# Substitutions in a minibinder against a DUF2493 protein

The target is a bacterial DUF2493 domain-containing protein.

Target sequence: MILNFDSREYLKGNIKPYKVGIFGSRTLKDERIKMIILEKIKELNATMIITCQEPQGVSEVAQRVCKDYGYPLQLHFLNMQYLRGAFEQRSKEIISEADYFIIIHDGESKGTANEKKLVEKSGKPFHYEIVEPTKYDRSVGFNIQDDWDFKFDTPDWGMD

Starting minibinder: MKEISEEELAEIIREYFPEVLEKADEYEIGGNVPDPDDDNVLLAAILFKKDGKKYQIVVSYDVEKDEIIYATLSINGEADIDSGLKLFR

A model of the two together, with the target as the first chain:
């Protein structure tokens, strides 16, 4: 069988948007994680970062990297209409939209392990790295009454 | 893990989000979905409408601490980078 190399595939690596999805464990949130993400997205010439709307862990670090270094960011939320399927649904959305994945795993997280399996099934390229956690604090300093700045002028929900 | 009914969790959530419930044109609170990576955490959502727009607040409730430890806002089916981050910093 003869492989046919299309000139458009050559151009994909040089000109096209390159969206990088980032998954990882909540226990991983220090400078090591920042450096892994930053070095990798620079190496890949990422044009957009896609990750989960989460307040801590790898996804939170990725959000801060995007904010601090000026990368376009797309966040995917849990759609609770899917109930127990909400986590997998969010992962599948990111996997369908991204071209490459960075997966940083503490070796224990079930959510990150499932995301790795889904990425593997997609056949898309990825970087997988295990990093030892330091500490995990379920409390993220959340104070609804002190931090509440809610605005109603945002786009339409697609919950129905 | 201690089981909290969907109704019990909804009552707890009402206490934490009085301004949302006061301002919303209509709302619904539901769910008690286990967190896959934290055996002490249940997730629920506030679904509400205001001025023709739909909102979702996803709430993470720690059964052992008896407190909401994390919540996120999604607006019109998208995560709100600016407003959501302000809510949960």
């Amino acid at each position: 069988m003869i492989l046919n190399f299309d000139s458009r595939e050559y151009l994909k690596g040089n000109i096209k948007p390159y969206k990088v999805g980032i998954f990882g464990s909540r226990t991983l949130k220090d400078e090591r994680i920042k450096m892994i993400i930053l070095e990798k997205i620079k190496e890949l010439n990422a044009t957009m970062i896609i990750t989960c709307q989460e307040p801590q862990g790898v996804s939170e670090v990725a959000q801060r990297v995007c904010k601090d270094y000026g990368y376009p960011l797309q966040l995917h939320f849990l759609n609770m209409q899917y109930l127990r399927g909400a986590f997998e649904q969010r992962s599948k959305e990111i996997i369908s939209e991204a071209d490459y994945f960075i997966i940083i795993h503490d070796g224990e997280s079930k959510g990150t392990a499932n995301e790795k399996k889904l990425v593997e099934k997609s056949g898309k390229p990825f970087h997988y790295e295990i990093v030892e956690p330091t500490k995990y604090d379920r409390s993220v300093g959340f104070n609804i009454q002190d931090d509440w700045d809610f605005k109603f002028d945002t786009p339409d929900w697609g919950m129905d | 893990m201690k089981e909290i009914s969907e109704e019990e969790l909804a009552e707890i959530i009402r206490e934490y989000f009085p301004e949302v419930l006061e301002k919303a044109d209509e709302y619904e609170i539901g769910g008690n979905v286990p967190d896959p990576d934290d055996d002490n955490v249940l997730l629920a959502a506030i679904l509400f409408k205001k001025d023709g727009k739909k909102y979702q607040i996803v709430v993470s409730y720690d059964v052992e601490k008896d407190e909401i430890i994390y919540a996120t806002l999604s607006i019109n089916g998208e995560a709100d980078i600016d407003s959501g981050l302000k809510l949960f910093r």

All structures and binding effects described here are computed predictions, not experimental measurements.

## 1. Lys23Glu

What does the charge reversal Lys23Glu do in the binder's second helix?

It is predicted to be harmless but no help, so the starting sequence remains the working design. Glutamate rests against target Phe152, which lysine only grazes, but the closer contact brings no evident benefit.

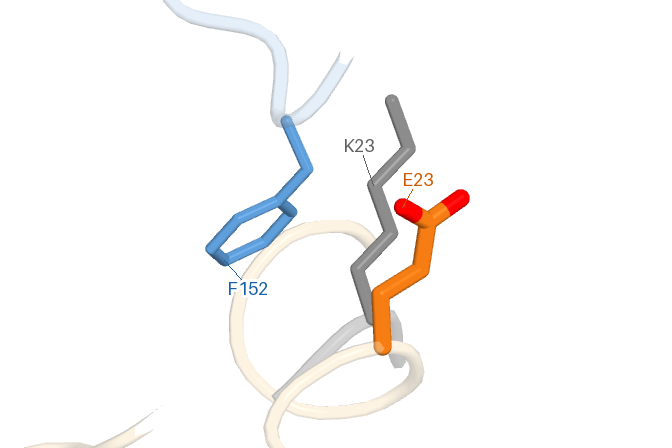
Lys23Glu beside target Phe152, with the old side chain gray, the new one orange and the target blue. The close-ups each come from a single predicted structure, whose polar contacts are dashed; a bond that most other predictions lack is treated as absent in the text.

## 2. Tyr16Phe/Leu87Phe

How does the binder fare with Tyr16Phe/Leu87Phe, in its first helix and terminal loop?

This candidate ranks better and becomes the working design. Neither new phenylalanine holds a steady contact, and Leu87's contact with target Phe150 is lost. The binder settles differently, bringing its Gln56, Tyr70 and Leu85 against target Phe77, Gln56 and Trp148, respectively. That repositioning may explain the gain, which cannot be assigned to either substitution alone.

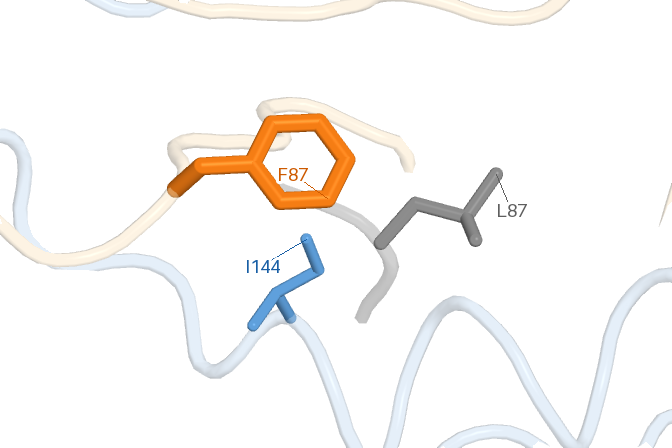
Leu87Phe near target Ile144, with the old binder overlaid on the new pose.

## 3. Asp62Ser/Lys86Leu

What follows from Asp62Ser/Lys86Leu, in the third strand and terminal loop?

The pair ranks worse and is dropped. Serine gives up the salt bridge to target Arg138, while position 86 trades a glancing contact with target Phe142 for packing against Trp157. The new hydrophobic contact may not repay the lost charge pairing, though other contacts also rearrange.

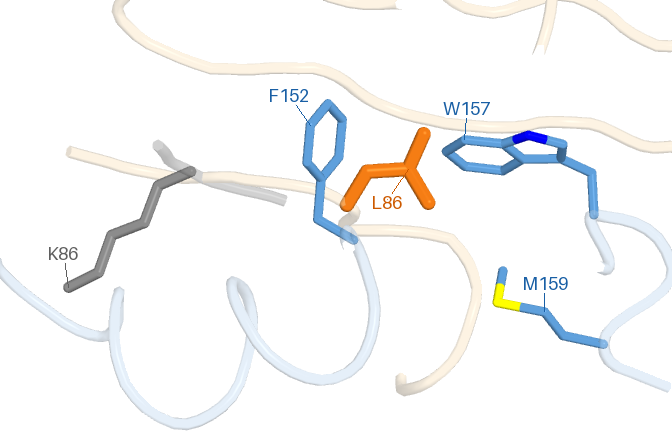
Lys86Leu with target Phe152, Trp157 and Met159, the old binder overlaid on the new pose.

## 4. Leu43Phe/Ile81Asn

Where does Leu43Phe/Ile81Asn, in the second strand and a loop, rank?

It ranks worse than the working design, which stays. Phe43 keeps leucine's contact with target Phe87 and also reaches Leu78, but polar Asn81 loses isoleucine's packing against target Leu75. That hydrophobic loss is a plausible cause, although the bulkier ring could contribute too.

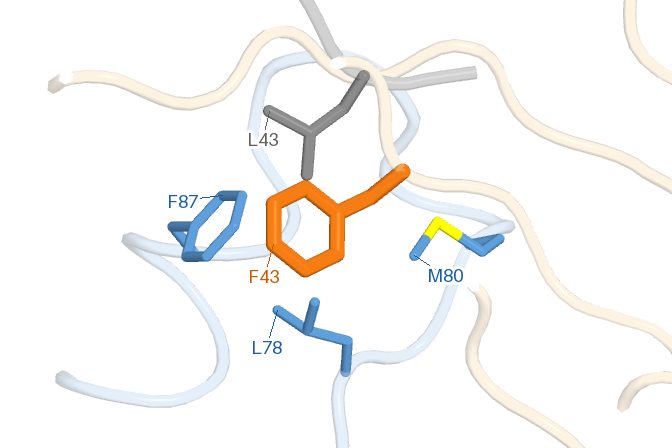
Leu43Phe among target Leu78, Met80 and Phe87.

## 5. Lys23Glu/Thr72Asn

What happens with Lys23Glu/Thr72Asn, in the second helix and fourth strand?

The combination is predicted to be very harmful and is set aside. Glu23 has no steady contact, where lysine brushes target Gly158. Thr72 sits against target Gln53 and Pro55, whereas asparagine only skims Gln53 and Phe142. The backbone hydrogen bond from binder Leu73 to target Gln53 also disappears. Since Lys23Glu alone is harmless in the starting design, the likelier cause is losing threonine, whose branched shape suits a strand.

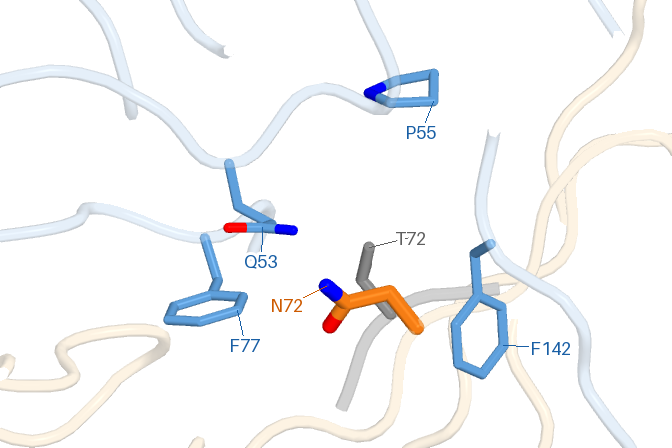
Thr72Asn with target Gln53, Pro55, Phe77 and Phe142.

## 6. Leu43Ile

Does Leu43Ile, an exchange of isomers in the second strand, matter?

Yes, it ranks worse, so leucine stays. Isoleucine still meets target Phe87 and adds Met80, so the contacts do not explain the decline. Leucine's shape may simply fit better.

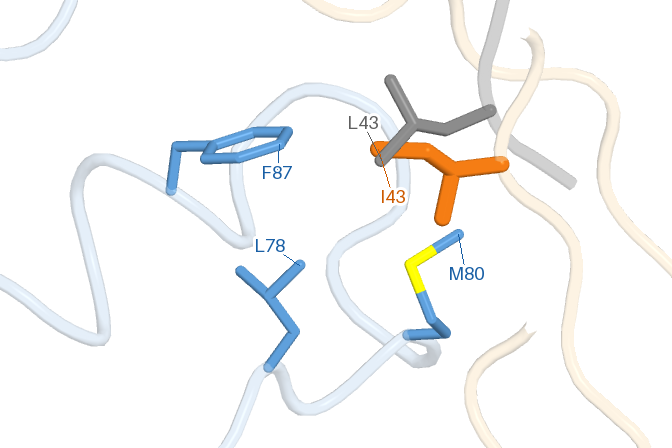
Leu43Ile among target Leu78, Met80 and Phe87.

## 7. Pro34Gln/Ile69Tyr

What is the effect of Pro34Gln/Ile69Tyr, in a loop and the fourth strand?

The pair is predicted to be harmful and is not kept. Pro34 lies against target Arg84, while glutamine merely grazes target Phe87. Tyr69 exchanges isoleucine's packing against target Arg138 for a hydrogen bond to target Gln56. Lost packing or a more flexible loop may outweigh that bond.

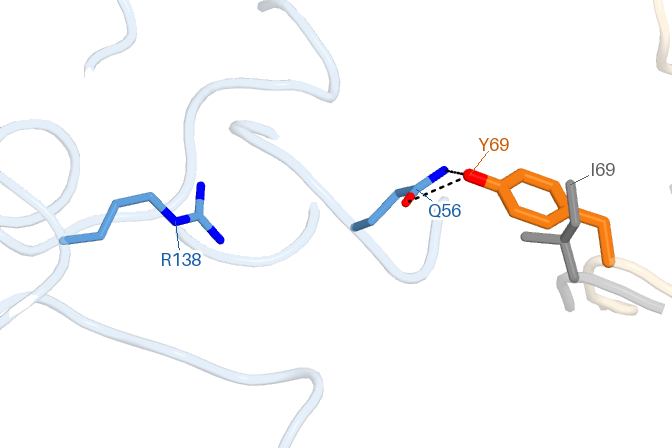
Ile69Tyr with target Gln56 and Arg138.

## 8. Leu47Phe

How does Leu47Phe, in the second strand, compare with the working design?

It ranks better and is carried forward. Leucine makes no lasting contact, but phenylalanine reaches target Met80 and Gln81. The larger ring probably fills space beside the methionine, a good partner for aromatic groups. The gain comes even though binder Leu85 parts from target Trp148.

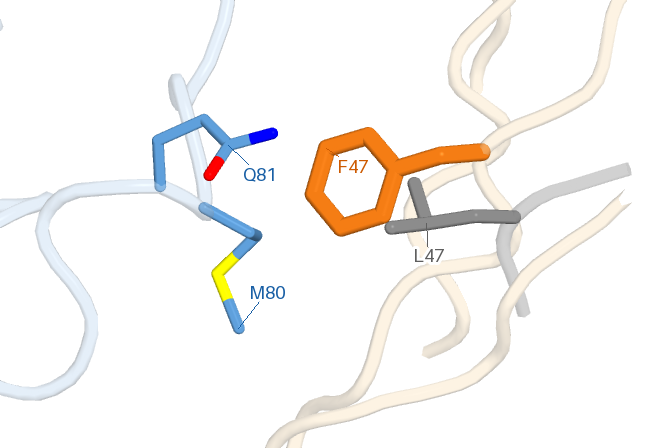
Leu47Phe beside target Met80 and Gln81.

## 9. Gly30Ile/Asp80Val

What comes of Gly30Ile/Asp80Val, in the first strand and a loop?

Together they are predicted to be helpful, and both join the working design. Ile30 meets target Leu83, where glycine has no side chain to offer. Position 80 keeps its hydrogen bond to target Gln53, made through the backbone. The added hydrophobic contact is a reasonable explanation, but neither substitution is tested alone.

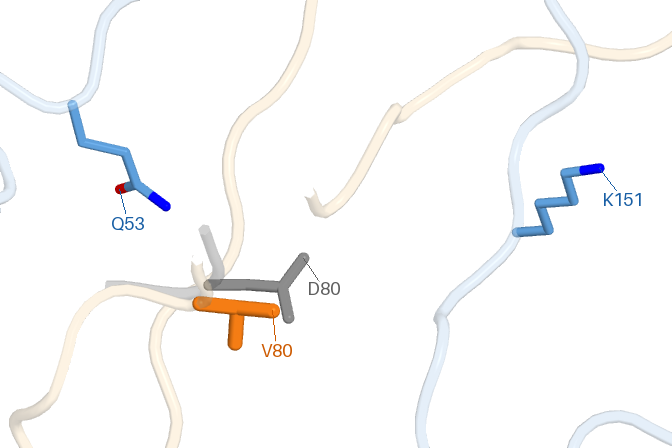
Asp80Val with target Gln53 and Lys151.

## 10. Gln56Phe

How does the binder respond to Gln56Phe in its third strand?

The candidate ranks far worse, and glutamine is retained. Its amide hydrogen-bonds to the backbone of target Leu78 and Met80, which phenylalanine cannot do. The ring lies against target Phe77 instead, and binder Ile30 and Phe47 lose their packing as the pose moves. Those hydrogen bonds appear to position this part of the binder.

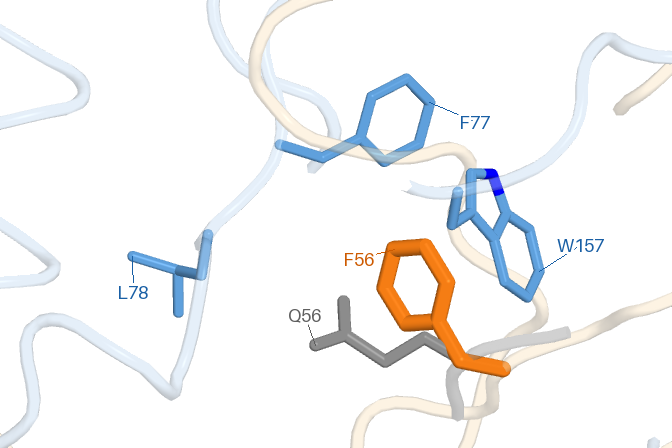
Gln56Phe with target Phe77, Leu78 and Trp157, the old binder overlaid on the new pose.

## 11. Asp37Leu

What does the loop substitution Asp37Leu do?

It ranks worse and is discarded. Aspartate hydrogen-bonds to target Ser109 and the backbone of Lys110 and Gly111, at the start of a helix, a natural site for a carboxylate. Leucine touches target Arg26 and Gly111 but cannot supply those bonds, which probably accounts for the decline.

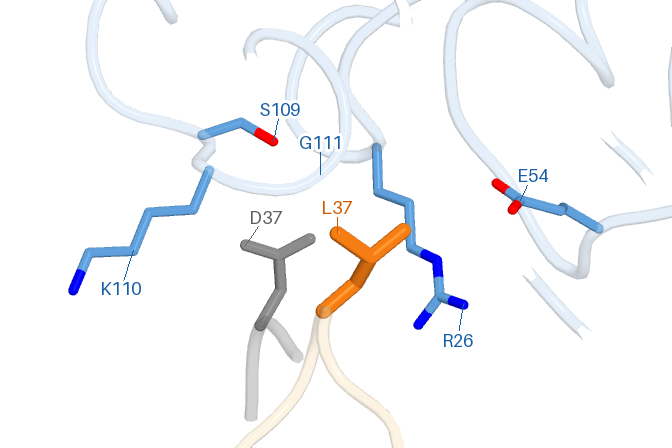
Asp37Leu with target Arg26, Ser109, Lys110 and Gly111.

## 12. Phe87Tyr

Does Phe87Tyr, in the binder's terminal loop, change the ranking?

It leaves the ranking about level, and phenylalanine stays. In the working design, binder Phe87 now rests on target Phe150, which tyrosine only brushes. This contact seems to contribute little.

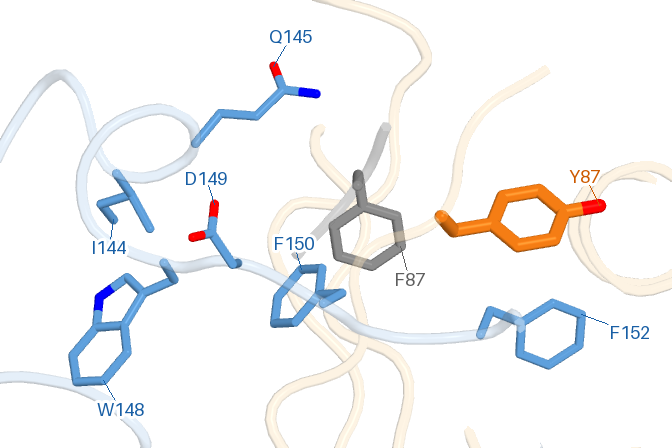
Phe87Tyr with target residues including Trp148, Phe150 and Phe152.

## 13. Val33Arg/Asp38Gln

What results from Val33Arg/Asp38Gln, both in loop positions?

This candidate ranks far worse and is rejected. No reliable bound arrangement emerges, so its contacts are unknown. In the working design, Val33 nestles among target Met80, Leu83 and Arg84, and Asp38 forms a salt bridge with target Arg138. A long, positive side chain may suit valine's niche poorly, but the two effects are not separated.

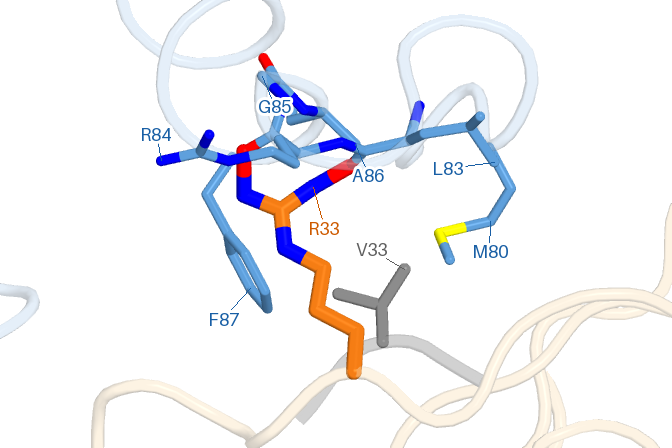
Val33Arg with target residues including Met80, Leu83 and Arg84.

## 14. Val20Ile/Lys86Glu

How does Val20Ile/Lys86Glu, in the second helix and terminal loop, fare?

It is predicted to be neutral and is not adopted. Ile20 keeps valine's contact with target Trp157 but not with Phe150. Position 86 hardly meets target Lys151 with either charge, which may be why the reversal is tolerated.

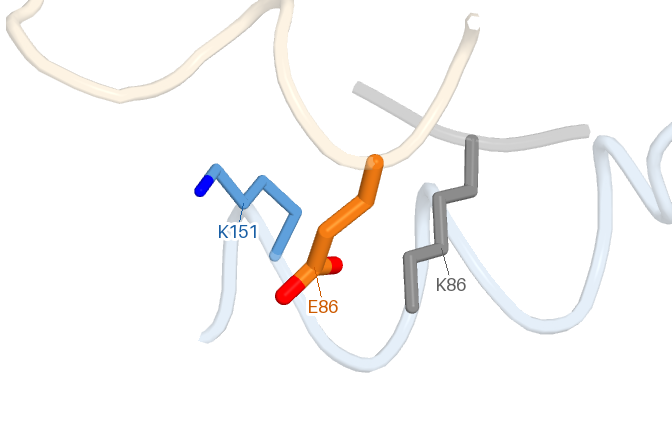
Lys86Glu near target Lys151, with the old binder overlaid on the new pose.

## 15. Asp38Tyr

Where does the loop substitution Asp38Tyr rank?

It ranks about the same, leaving the working design unchanged. Tyrosine loses the salt bridge to target Arg138 but still lies against it, while also touching target Arg26 and hydrogen-bonding to target Gln56. These contacts may compensate for the missing charge.

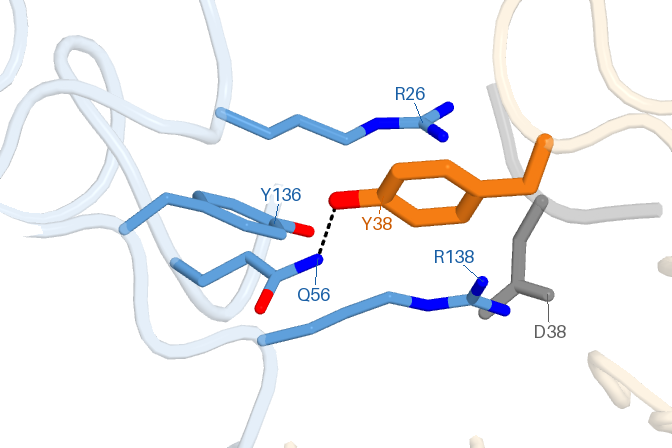
Asp38Tyr with target Arg26, Gln56, Tyr136 and Arg138.

## What the target wants from a binder

The best design is candidate 9, which carries Tyr16Phe/Gly30Ile/Leu47Phe/Asp80Val/Leu87Phe. It ranks far better than the start, and its interface is predicted with confidence.

Final sequence: MKEISEEELAEIIREFFPEVLEKADEYEIIGNVPDPDDDNVLLAAIFFKKDGKKYQIVVSYDVEKDEIIYATLSINGEAVIDSGLKFFR

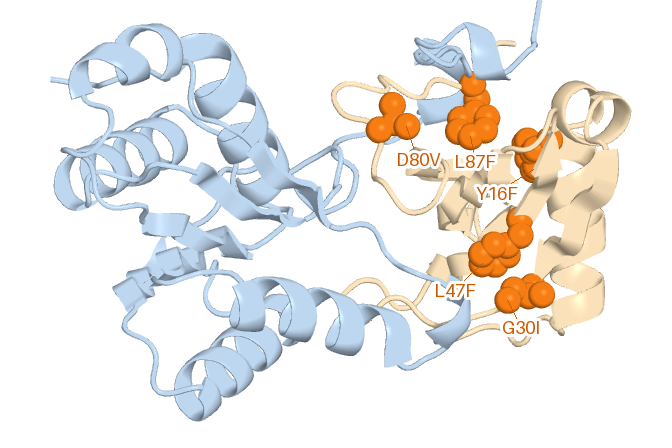
The final complex, with the target pale blue, the binder pale orange and side chains that differ from the start as orange spheres.

The predictions favor hydrophobic coverage of target Leu78, Met80, Leu83 and Phe87. The binder supplies this through Ile30, Val33, Ala45 and Val58, with an aromatic ring at 47 and leucine rather than isoleucine at 43. Elsewhere, binder Ile81 covers target Leu75, and binder Val20 and Ile57 meet target Phe150 and Trp157.

They also favor polar partners for the target's exposed backbone, namely glutamine at binder position 56 and aspartate at 37. Hydrophobic replacements at these sites are best avoided. Paired substitutions suggest, less firmly, keeping binder Pro34, Asp62, Ile69 and Thr72, and avoiding arginine at 33 and asparagine at 81. Binder positions 23 and 87 appear more tolerant, and 38 accepts tyrosine as well as aspartate.